# Nanobody design against a Bacillota flavodoxin domain-containing protein

Target sequence: MEKTVVIYKSKHGSTKKYAEWIGEELCCPVIAEADFSKKDFDNYENVIFGGCVQAGGIMGFDIIKKNMRRLQGKKLVVFAVGLNVMQKETRMQLREINFGKRKLAGITCYYCPGAYSPENIHGIDAGIMKMMVNMLKSKKPIETTDEDRVLLEHVQNGVDMTDRKYIEPIVAEFK

Starting nanobody, numbered sequentially along the chain: QVQLQESGGGLVQAGGSLRLSCAASGNAYYFRIMGWYRQAPGKEREFVAAIDINGETLYADSVKGRFTISRDNAKNTVYLQMNSLKPEDTAVYYCASIFFGYWGQGTQVTVSS

Structure prediction before any mutation:
Amino acid sequence: MEKTVVIYKSKHGSTKKYAEWIGEELCCPVIAEADFSKKDFDNYENVIFGGCVQAGGIMGFDIIKKNMRRLQGKKLVVFAVGLNVMQKETRMQLREINFGKRKLAGITCYYCPGAYSPENIHGIDAGIMKMMVNMLKSKKPIETTDEDRVLLEHVQNGVDMTDRKYIEPIVAEFK
Amino acid sequence: QVQLQESGGGLVQAGGSLRLSCAASGNAYYFRIMGWYRQAPGKEREFVAAIDINGETLYADSVKGRFTISRDNAKNTVYLQMNSLKPEDTAVYYCASIFFGYWGQGTQVTVSS
């Protein structure tokens, strides 16, 4: 039994949910990125970091990137939470953006589908969602695909694609 | 499958202008809302501008009035005209297929004082 920690950065709650599920299964501390200092790495042999995807970046990942020397000899697993992360092309681009540098290329990353609630979206993100709704609603019914209908439903009413099953390969790394 | 290629970055003096281009290829379904993001060293990527297939636009407050996003649907190309550039505009600029998480490789813009 090696000392394990789950560190997370969450914007809308899905990443925290996955982090708490992992901590439950591994019986280990779950600590928000803002409450974790670089010195705390010295207390752990296994490090799990989870962040939500925003604009192609894994939020909070800098605590790992800036401390790779402290992580030498430790087991590191990352998980990324987002709405489209299960698409192969999306995962390839996330890998390039977040792990493309040589010192980061060996990091194991898992992908977890997230959730979206329109009532929790403000500012620029709300403007973008309004653009999508307006564009989808402007199509004639005969031109509207099943994909358009699903997308409109998700943007207007929200979607929760979180599922505890997505922690299984992450937990398996440490059992 | 989906590829986004930026061009037009470079070094420019404060007050100058640059025009960025983003050529998109692949399934047009993913190009209905396109945009530009930027990332300065040590910061998260931030939104710059978006444009839908009908030409409706949205801008970050920090660039409004100085930057203009446009698109040529026949060429599947999105443009960012950047005027009155400031040193704080220095960043790598990324083209994006908004909602679907597709990104270009980025183009460096450096604004010197």

All structures and binding outcomes here are computed predictions, with nothing measured in the laboratory.

## Round 1: Tyr29Thr

The binder's Tyr29, in CDR1, rests against target Glu147. Which way does Tyr29Thr move predicted affinity relative to the parent, the best design so far?

Result: It stays put, and the parent is kept. Thr29 has no steady target contact, so the ring's packing seems dispensable.

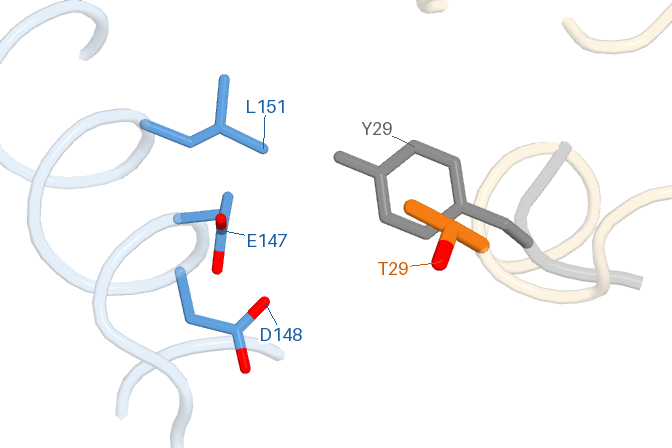
Tyr29Thr near target Glu147, Asp148 and Leu151, with the old side chain gray, the new one orange and target residues blue. Each close-up shows one of several predicted models, with close polar atoms joined by dashes; some don't hold up in repeat predictions, and the text doesn't count them.

## Round 2: Phe99His + Tyr102Ala

In the binder's CDR3, Phe99 contacts target Met129, Met132 and Val155, and its backbone hydrogen-bonds to Asn84. Binder Tyr102 hydrogen-bonds to target Gln87 and lies against Glu89 and Gln93. True or false: this variant would outperform the parent in predicted binding.

Result: False, the two would tie, so the parent stays. His99 meets target Met132 and Leu151, while Ala102 only grazes Gln93. The hydrogen bonds disappear, and the contacts do not explain why that costs so little.

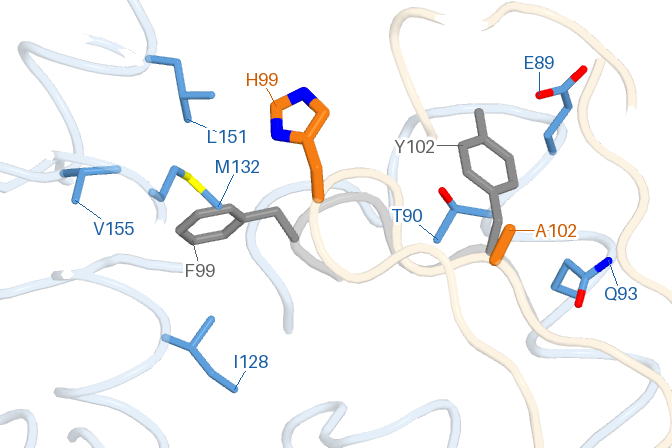
Phe99His + Tyr102Ala with target Glu89, Gln93, Met132 and Leu151.

## Round 3: Asp52Tyr + Ile53Leu

In the binder's CDR2, Asp52 touches target Met131 and Ile53 touches Met135. True or false: these substitutions would boost predicted affinity.

Result: False; it goes down, and both are dropped. Tyr52 reaches target Met135 and hydrogen-bonds to Ser138, but Leu53 loses steady contact, and binder Arg32 loses its salt bridge to target Asp148. The larger ring may disturb how the loops sit, though either substitution could be responsible.

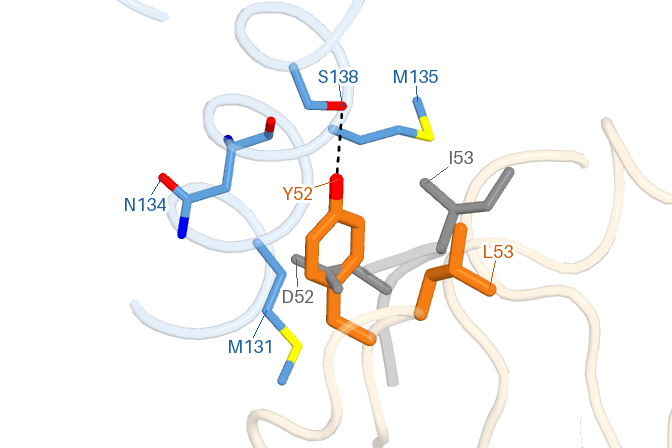
Asp52Tyr + Ile53Leu beside target Met131, Met135 and Ser138.

## Round 4: Phe31Leu + Phe99Ile

Binder Phe31, in CDR1, has no steady target contact, while Phe99 lies against target Met129, Met132 and Val155. Which direction does predicted affinity move with this pair?

Result: Upward, making this the new parent. Ile99 gives up target Val155 but keeps the methionines and the backbone bond to Asn84. Leu31 still makes no steady contact. A compact hydrophobic side chain may fit the methionines better, or Leu31 may help indirectly.

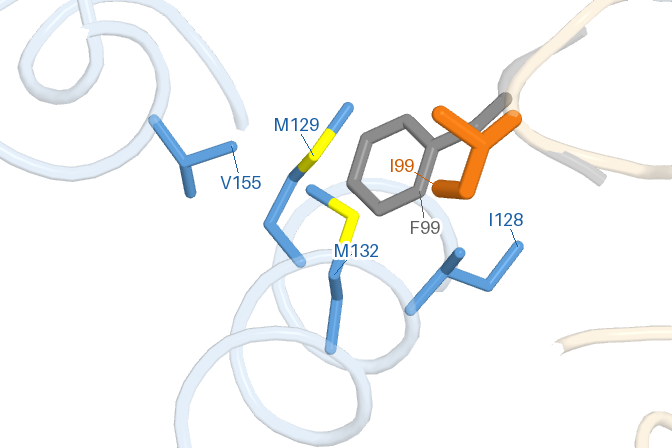
Phe99Ile among target Ile128, Met129, Met132 and Val155.

## Round 5: Ile33Thr + Phe100Arg

Binder Ile33, in CDR1, nestles against target Met131, Met132 and Met135. Binder Phe100, in CDR3, makes a backbone hydrogen bond to target Asn84. True or false: the variant would be predicted to bind better than its parent.

Result: False, it would fall far short and is discarded. The binder shifts position, Thr33 retains only target Met131, and Arg100 hydrogen-bonds to Gln87. Both substitutions replace hydrophobic side chains with polar ones, probably a poor match for this methionine-rich surface.

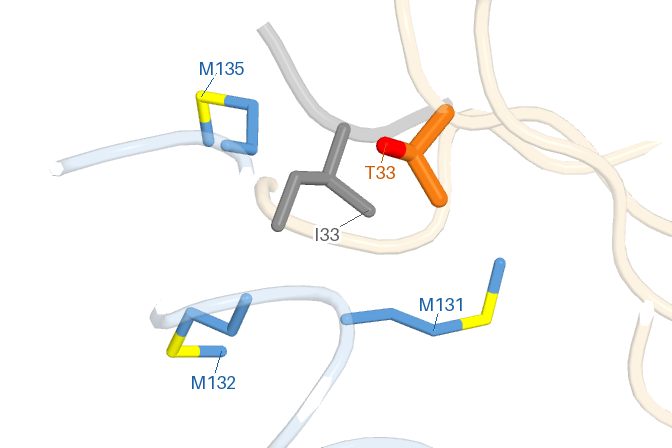
Ile33Thr facing target Met131, Met132 and Met135.

## Round 6: Arg32Tyr

Binder Arg32, in CDR1, touches target Met135 and forms a salt bridge with Asp148, close to the likewise positive Lys139. True or false: Arg32Tyr would raise predicted affinity.

Result: True, it goes up, and Tyr32 joins the parent. The tyrosine lies against target Met132, Met135, Leu136 and Asp148 and hydrogen-bonds to Lys139 and Asp148. It probably helps by covering hydrophobic surface and removing charge repulsion while still offering a polar partner.

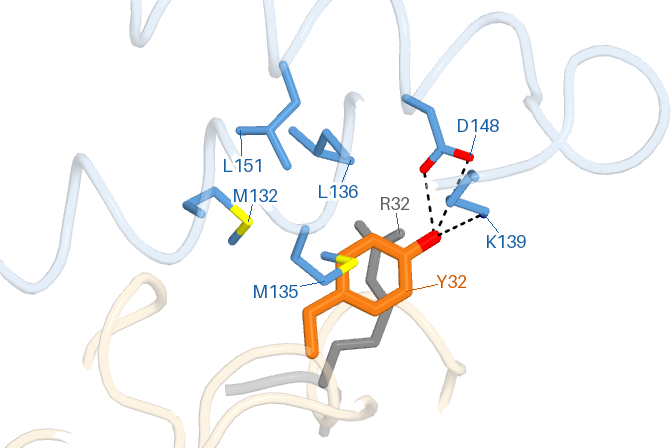
Arg32Tyr with target Met132, Met135, Leu136, Lys139 and Asp148.

## Round 7: Tyr32Phe + Tyr102Val

Binder Tyr32 hydrogen-bonds to target Lys139 and Asp148, and binder Tyr102 now rests on target Glu89. Where does predicted affinity go with these substitutions?

Result: Sharply downward, so the parent stands. Phe32 keeps only target Met135, and Val102 just brushes Gln93. Since Ala102 was tolerated in round 2, the missing hydroxyl at 32 is the likelier cause.

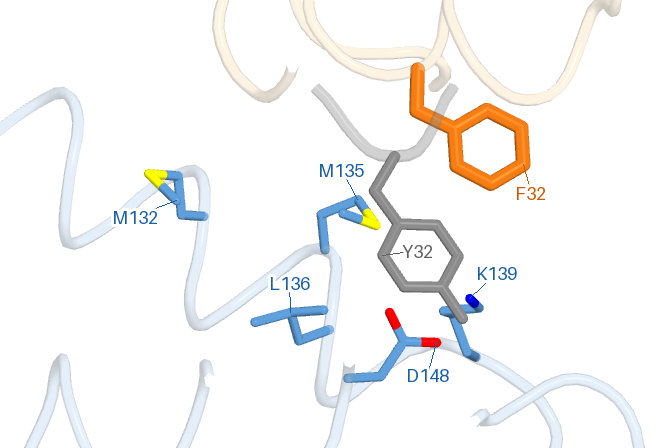
Tyr32Phe near target Met135, Lys139 and Asp148.

## Round 8: Ile51Leu + Tyr59Phe

In the binder's CDR2, Ile51 and Tyr59 only skim target Met131 and Ile124, respectively. True or false: this variant would beat the parent in predicted binding.

Result: False, they would tie, and neither substitution is kept. The new residues make the same faint contacts, as might be expected of conservative changes at the interface's edge.

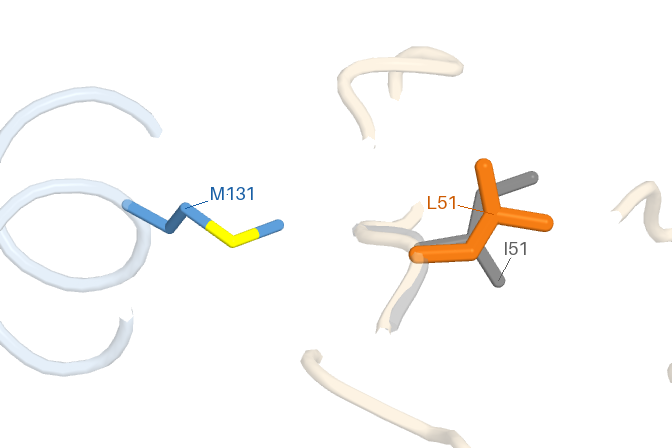
Ile51Leu next to target Met131.

## Round 9: Asp52Leu + Thr57Gly

Binder Asp52 now touches target Met135, and Thr57, also in CDR2, grazes target Met131. True or false: the pair would strengthen predicted binding.

Result: False; it weakens greatly, and the parent remains. Leu52 meets target Met131, Gly57 has no steady contact, and binder Tyr32 loses target Met132 and its bond to Lys139. Bulk at 52 or glycine's flexibility could be unsettling the fit.

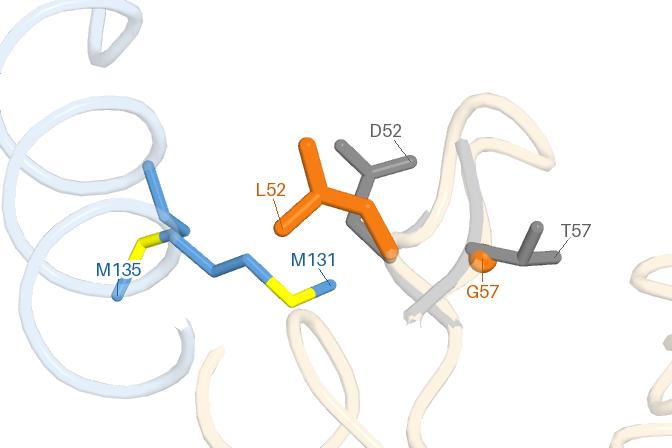
Asp52Leu + Thr57Gly by target Met131 and Met135, with the old binder laid onto the new pose.

## Round 10: Tyr32Trp + Ile98Leu

Binder Tyr32 spans from target Met132 to Lys139 and Asp148, while binder Ile98, in CDR3, contacts target Ile128. In which direction does this pair move predicted affinity?

Result: Steeply downward, and it is set aside. Trp32 touches target Met135, Leu136 and Lys139 without hydrogen bonding. Leu98 keeps Ile128, but binder Ile99 loses target Met129 and its bond to Asn84. Tryptophan probably cannot reproduce tyrosine's polar geometry, though Leu98 may also disturb CDR3.

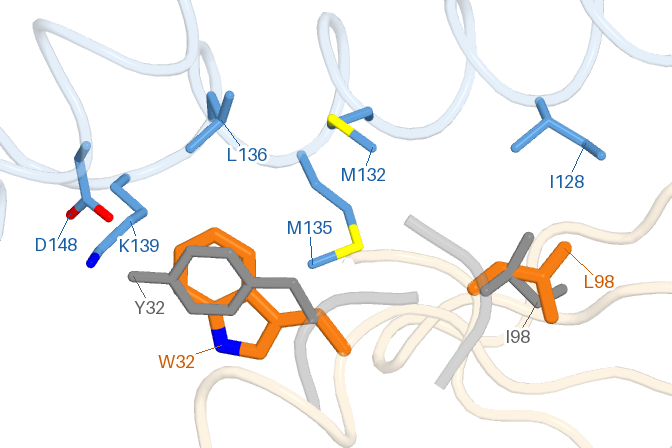
Tyr32Trp + Ile98Leu with target Ile128, Met135, Leu136 and Lys139.

## Round 11: Tyr32His + Tyr59Lys

Binder Tyr32 bonds to target Lys139 and Asp148, whereas binder Tyr59 hardly reaches target Ile124. True or false: the variant would outdo the parent in predicted binding.

Result: False, it would underperform and is not kept. His32 contacts only target Met135, and Lys59 stays peripheral. Histidine can hydrogen-bond, but may be too short to reach tyrosine's partners.

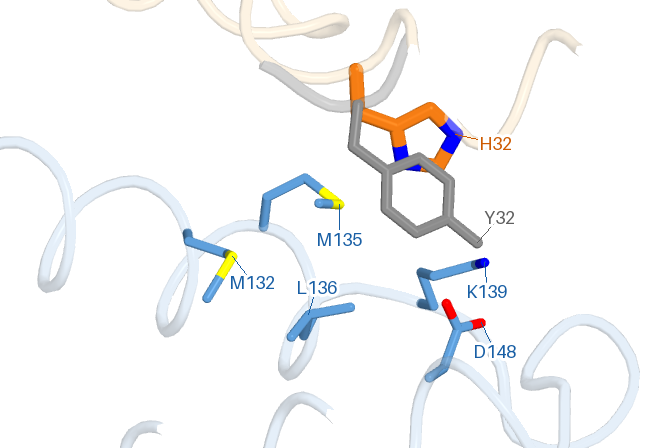
Tyr32His beside target Met135, Lys139 and Asp148.

## Round 12: Asp52Phe

Binder Asp52 sits against target Met135, on a helix. True or false: Asp52Phe would lift predicted affinity.

Result: False; it drops steeply, and the parent is unchanged. Phe52 contacts target Met131, Asn134 and Met135, but the binder is displaced, and its Tyr32 loses target Met132, Leu136 and the bond to Lys139. This lone substitution suggests that bulk at 52 gains local contact at the expense of the wider fit.

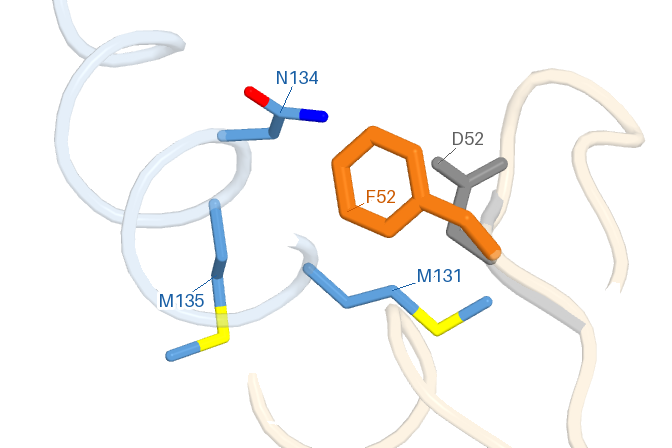
Asp52Phe by target Met131, Asn134 and Met135, with the old binder laid onto the new pose.

## Round 13: Tyr29Ser + Asp52Ala

Binder Tyr29 leans on target Glu147, and binder Asp52 on target Met135. Which way does predicted affinity move with this pair?

Result: Upward, and both are carried forward. Ser29 hydrogen-bonds to target Glu147, while Ala52 only brushes Met131. Binder Asn54 trades its bond to target Ser138 for contact with Met135, and binder Glu56 gains target Met131 and a hydrogen bond to Asn134. A small, uncharged residue at 52 may let CDR2 settle against the helix, but Ser29 could also account for the gain.

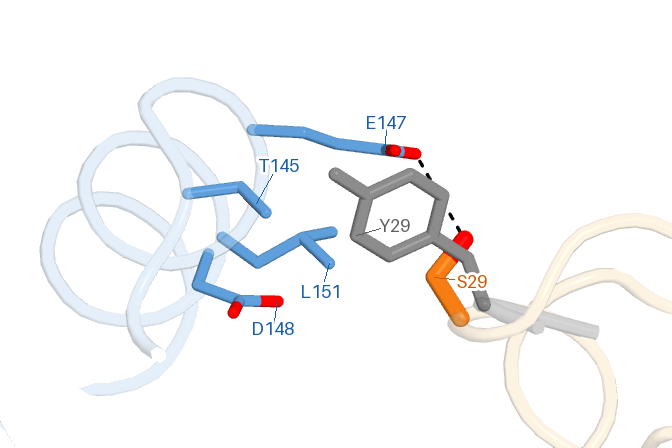
Tyr29Ser near target Glu147, Asp148 and Leu151.

## Round 14: Tyr102Phe

Binder Tyr102 lies against target Glu89. True or false: Tyr102Phe would surpass the parent in predicted binding.

Result: False, the two would be level, so Tyr102 stays. Phe102 touches target Glu89 and Gln93. The hydroxyl appears to add little here.

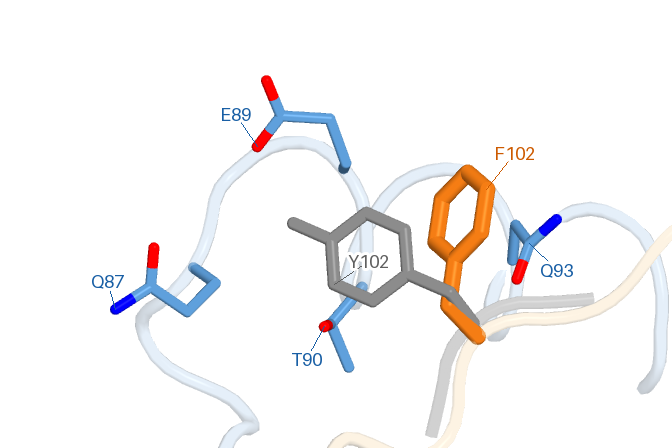
Tyr102Phe with target Gln87, Glu89, Thr90 and Gln93.

## Round 15: Tyr32His + Ala50Glu

Binder Tyr32 covers target Met132, Met135 and Leu136 and bonds to Lys139 and Asp148. Binder Ala50, in CDR2, touches target Met131. True or false: the pair would boost predicted affinity.

Result: False; it falls sharply, and both are dropped. His32 again keeps only target Met135, while Glu50 presses on Ile128 and Met131. A charge against hydrophobic side chains probably compounds the loss of tyrosine.

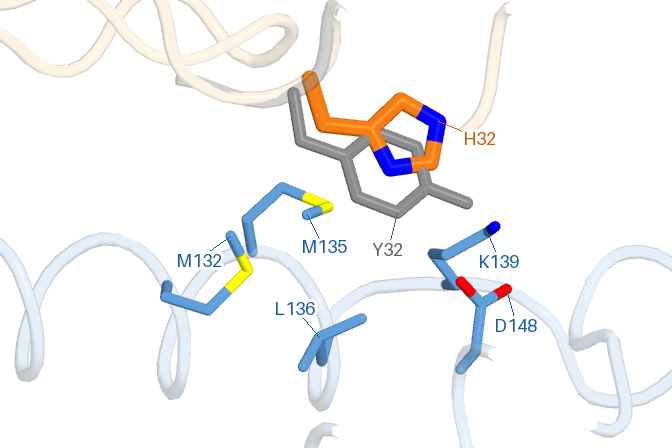
Tyr32His among target Met132, Met135, Lys139 and Asp148.

## Round 16: Tyr32Leu + Ile99Leu

Binder Tyr32 and Ile99 share target Met132, with Tyr32 also bonding to Lys139 and Asp148 and Ile99 reaching Met129. Where do these substitutions take predicted affinity?

Result: Far downward, so the parent holds. Leu32 touches only target Met135. Leu99 keeps Met132 and the backbone bond to Asn84 but loses Met129. Leucine's shorter reach and lack of a polar group at 32 probably matter, though Leu99 may contribute.

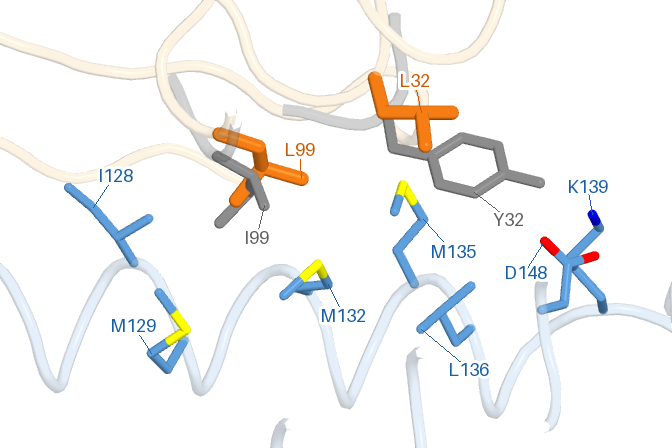
Tyr32Leu + Ile99Leu with target Met129, Met132, Met135, Lys139 and Asp148.

## Round 17: Asn54Gln

Binder Asn54, in CDR2, contacts target Met135. True or false: the Asn54Gln variant would outperform the parent in predicted binding.

Result: False, they would tie, and Asn54 is retained. Gln54 makes the same contact, so the longer amide seems to offer nothing new.

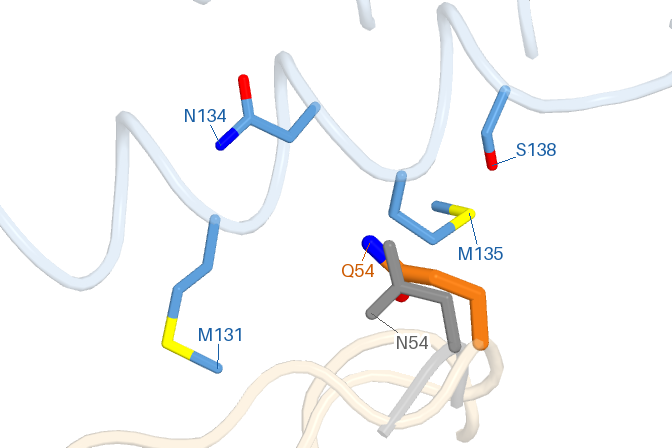
Asn54Gln near target Asn134, Met135 and Ser138.

## Round 18: Ile51Met + Tyr59Asn

Binder Ile51 lightly touches target Met131, as binder Tyr59 does target Ile124. True or false: this pair would increase predicted affinity.

Result: False; it stays level, and the parent is kept. Met51 still skims target Met131, and Asn59 has no steady contact. Both positions again appear peripheral.

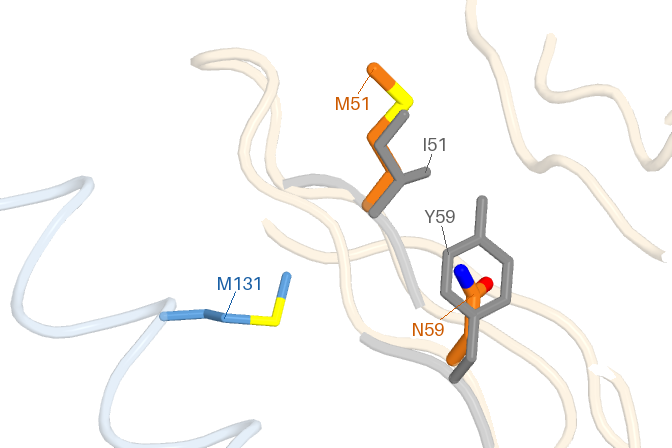
Ile51Met beside target Met131.

## The final design

The best design comes from round 13 and carries Tyr29Ser + Phe31Leu + Arg32Tyr + Asp52Ala + Phe99Ile. It is predicted to bind far better than the starting nanobody, with a confidently modelled interface.

Final sequence: QVQLQESGGGLVQAGGSLRLSCAASGNASYLYIMGWYRQAPGKEREFVAAIAINGETLYADSVKGRFTISRDNAKNTVYLQMNSLKPEDTAVYYCASIIFGYWGQGTQVTVSS

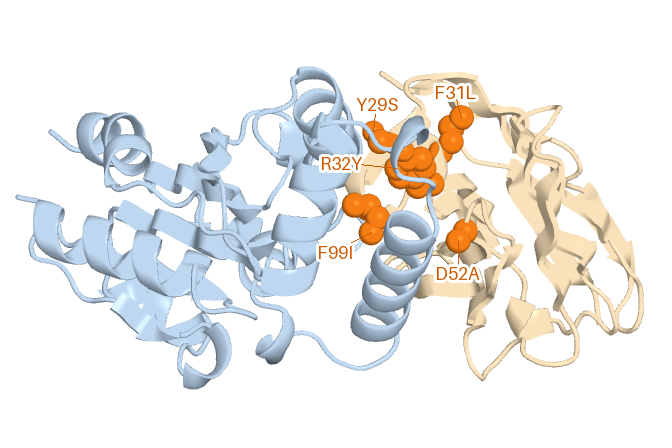
The final complex, with the target pale blue, the binder pale orange and side chains that differ from the start as orange spheres.

## What does this target want from a binder?

The predictions favor hydrophobic cover for the target's helical patch of Ile124, Ile128, Met129, Met131, Met132 and Met135. Binder Ile33, Phe47, Ala50, Ile53, Leu58, Ile98 and Ile99 supply it. Alongside, binder Phe100 meets target Leu151, and framework Tyr37, Arg45 and Trp103 contact target Ala55, Ile97 and Gln93, respectively.

The clearest preference is tyrosine at binder position 32, pairing a ring against the methionines with hydrogen bonds to target Lys139 and Asp148. Every later replacement fared worse in prediction, although each came with a second substitution. Small residues at binder 29 and 52 are favored together, with Ser29 bonding to target Glu147 and Ala52 apparently leaving room for CDR2. Binder Ile99 is favored in combination with Leu31.

Binder positions 51, 54, 59 and 102 look tolerant but yielded no gain. The predictions argue against bulk at 52 and, less certainly because those substitutions were paired, against polar or charged side chains at 33, 50 and 100.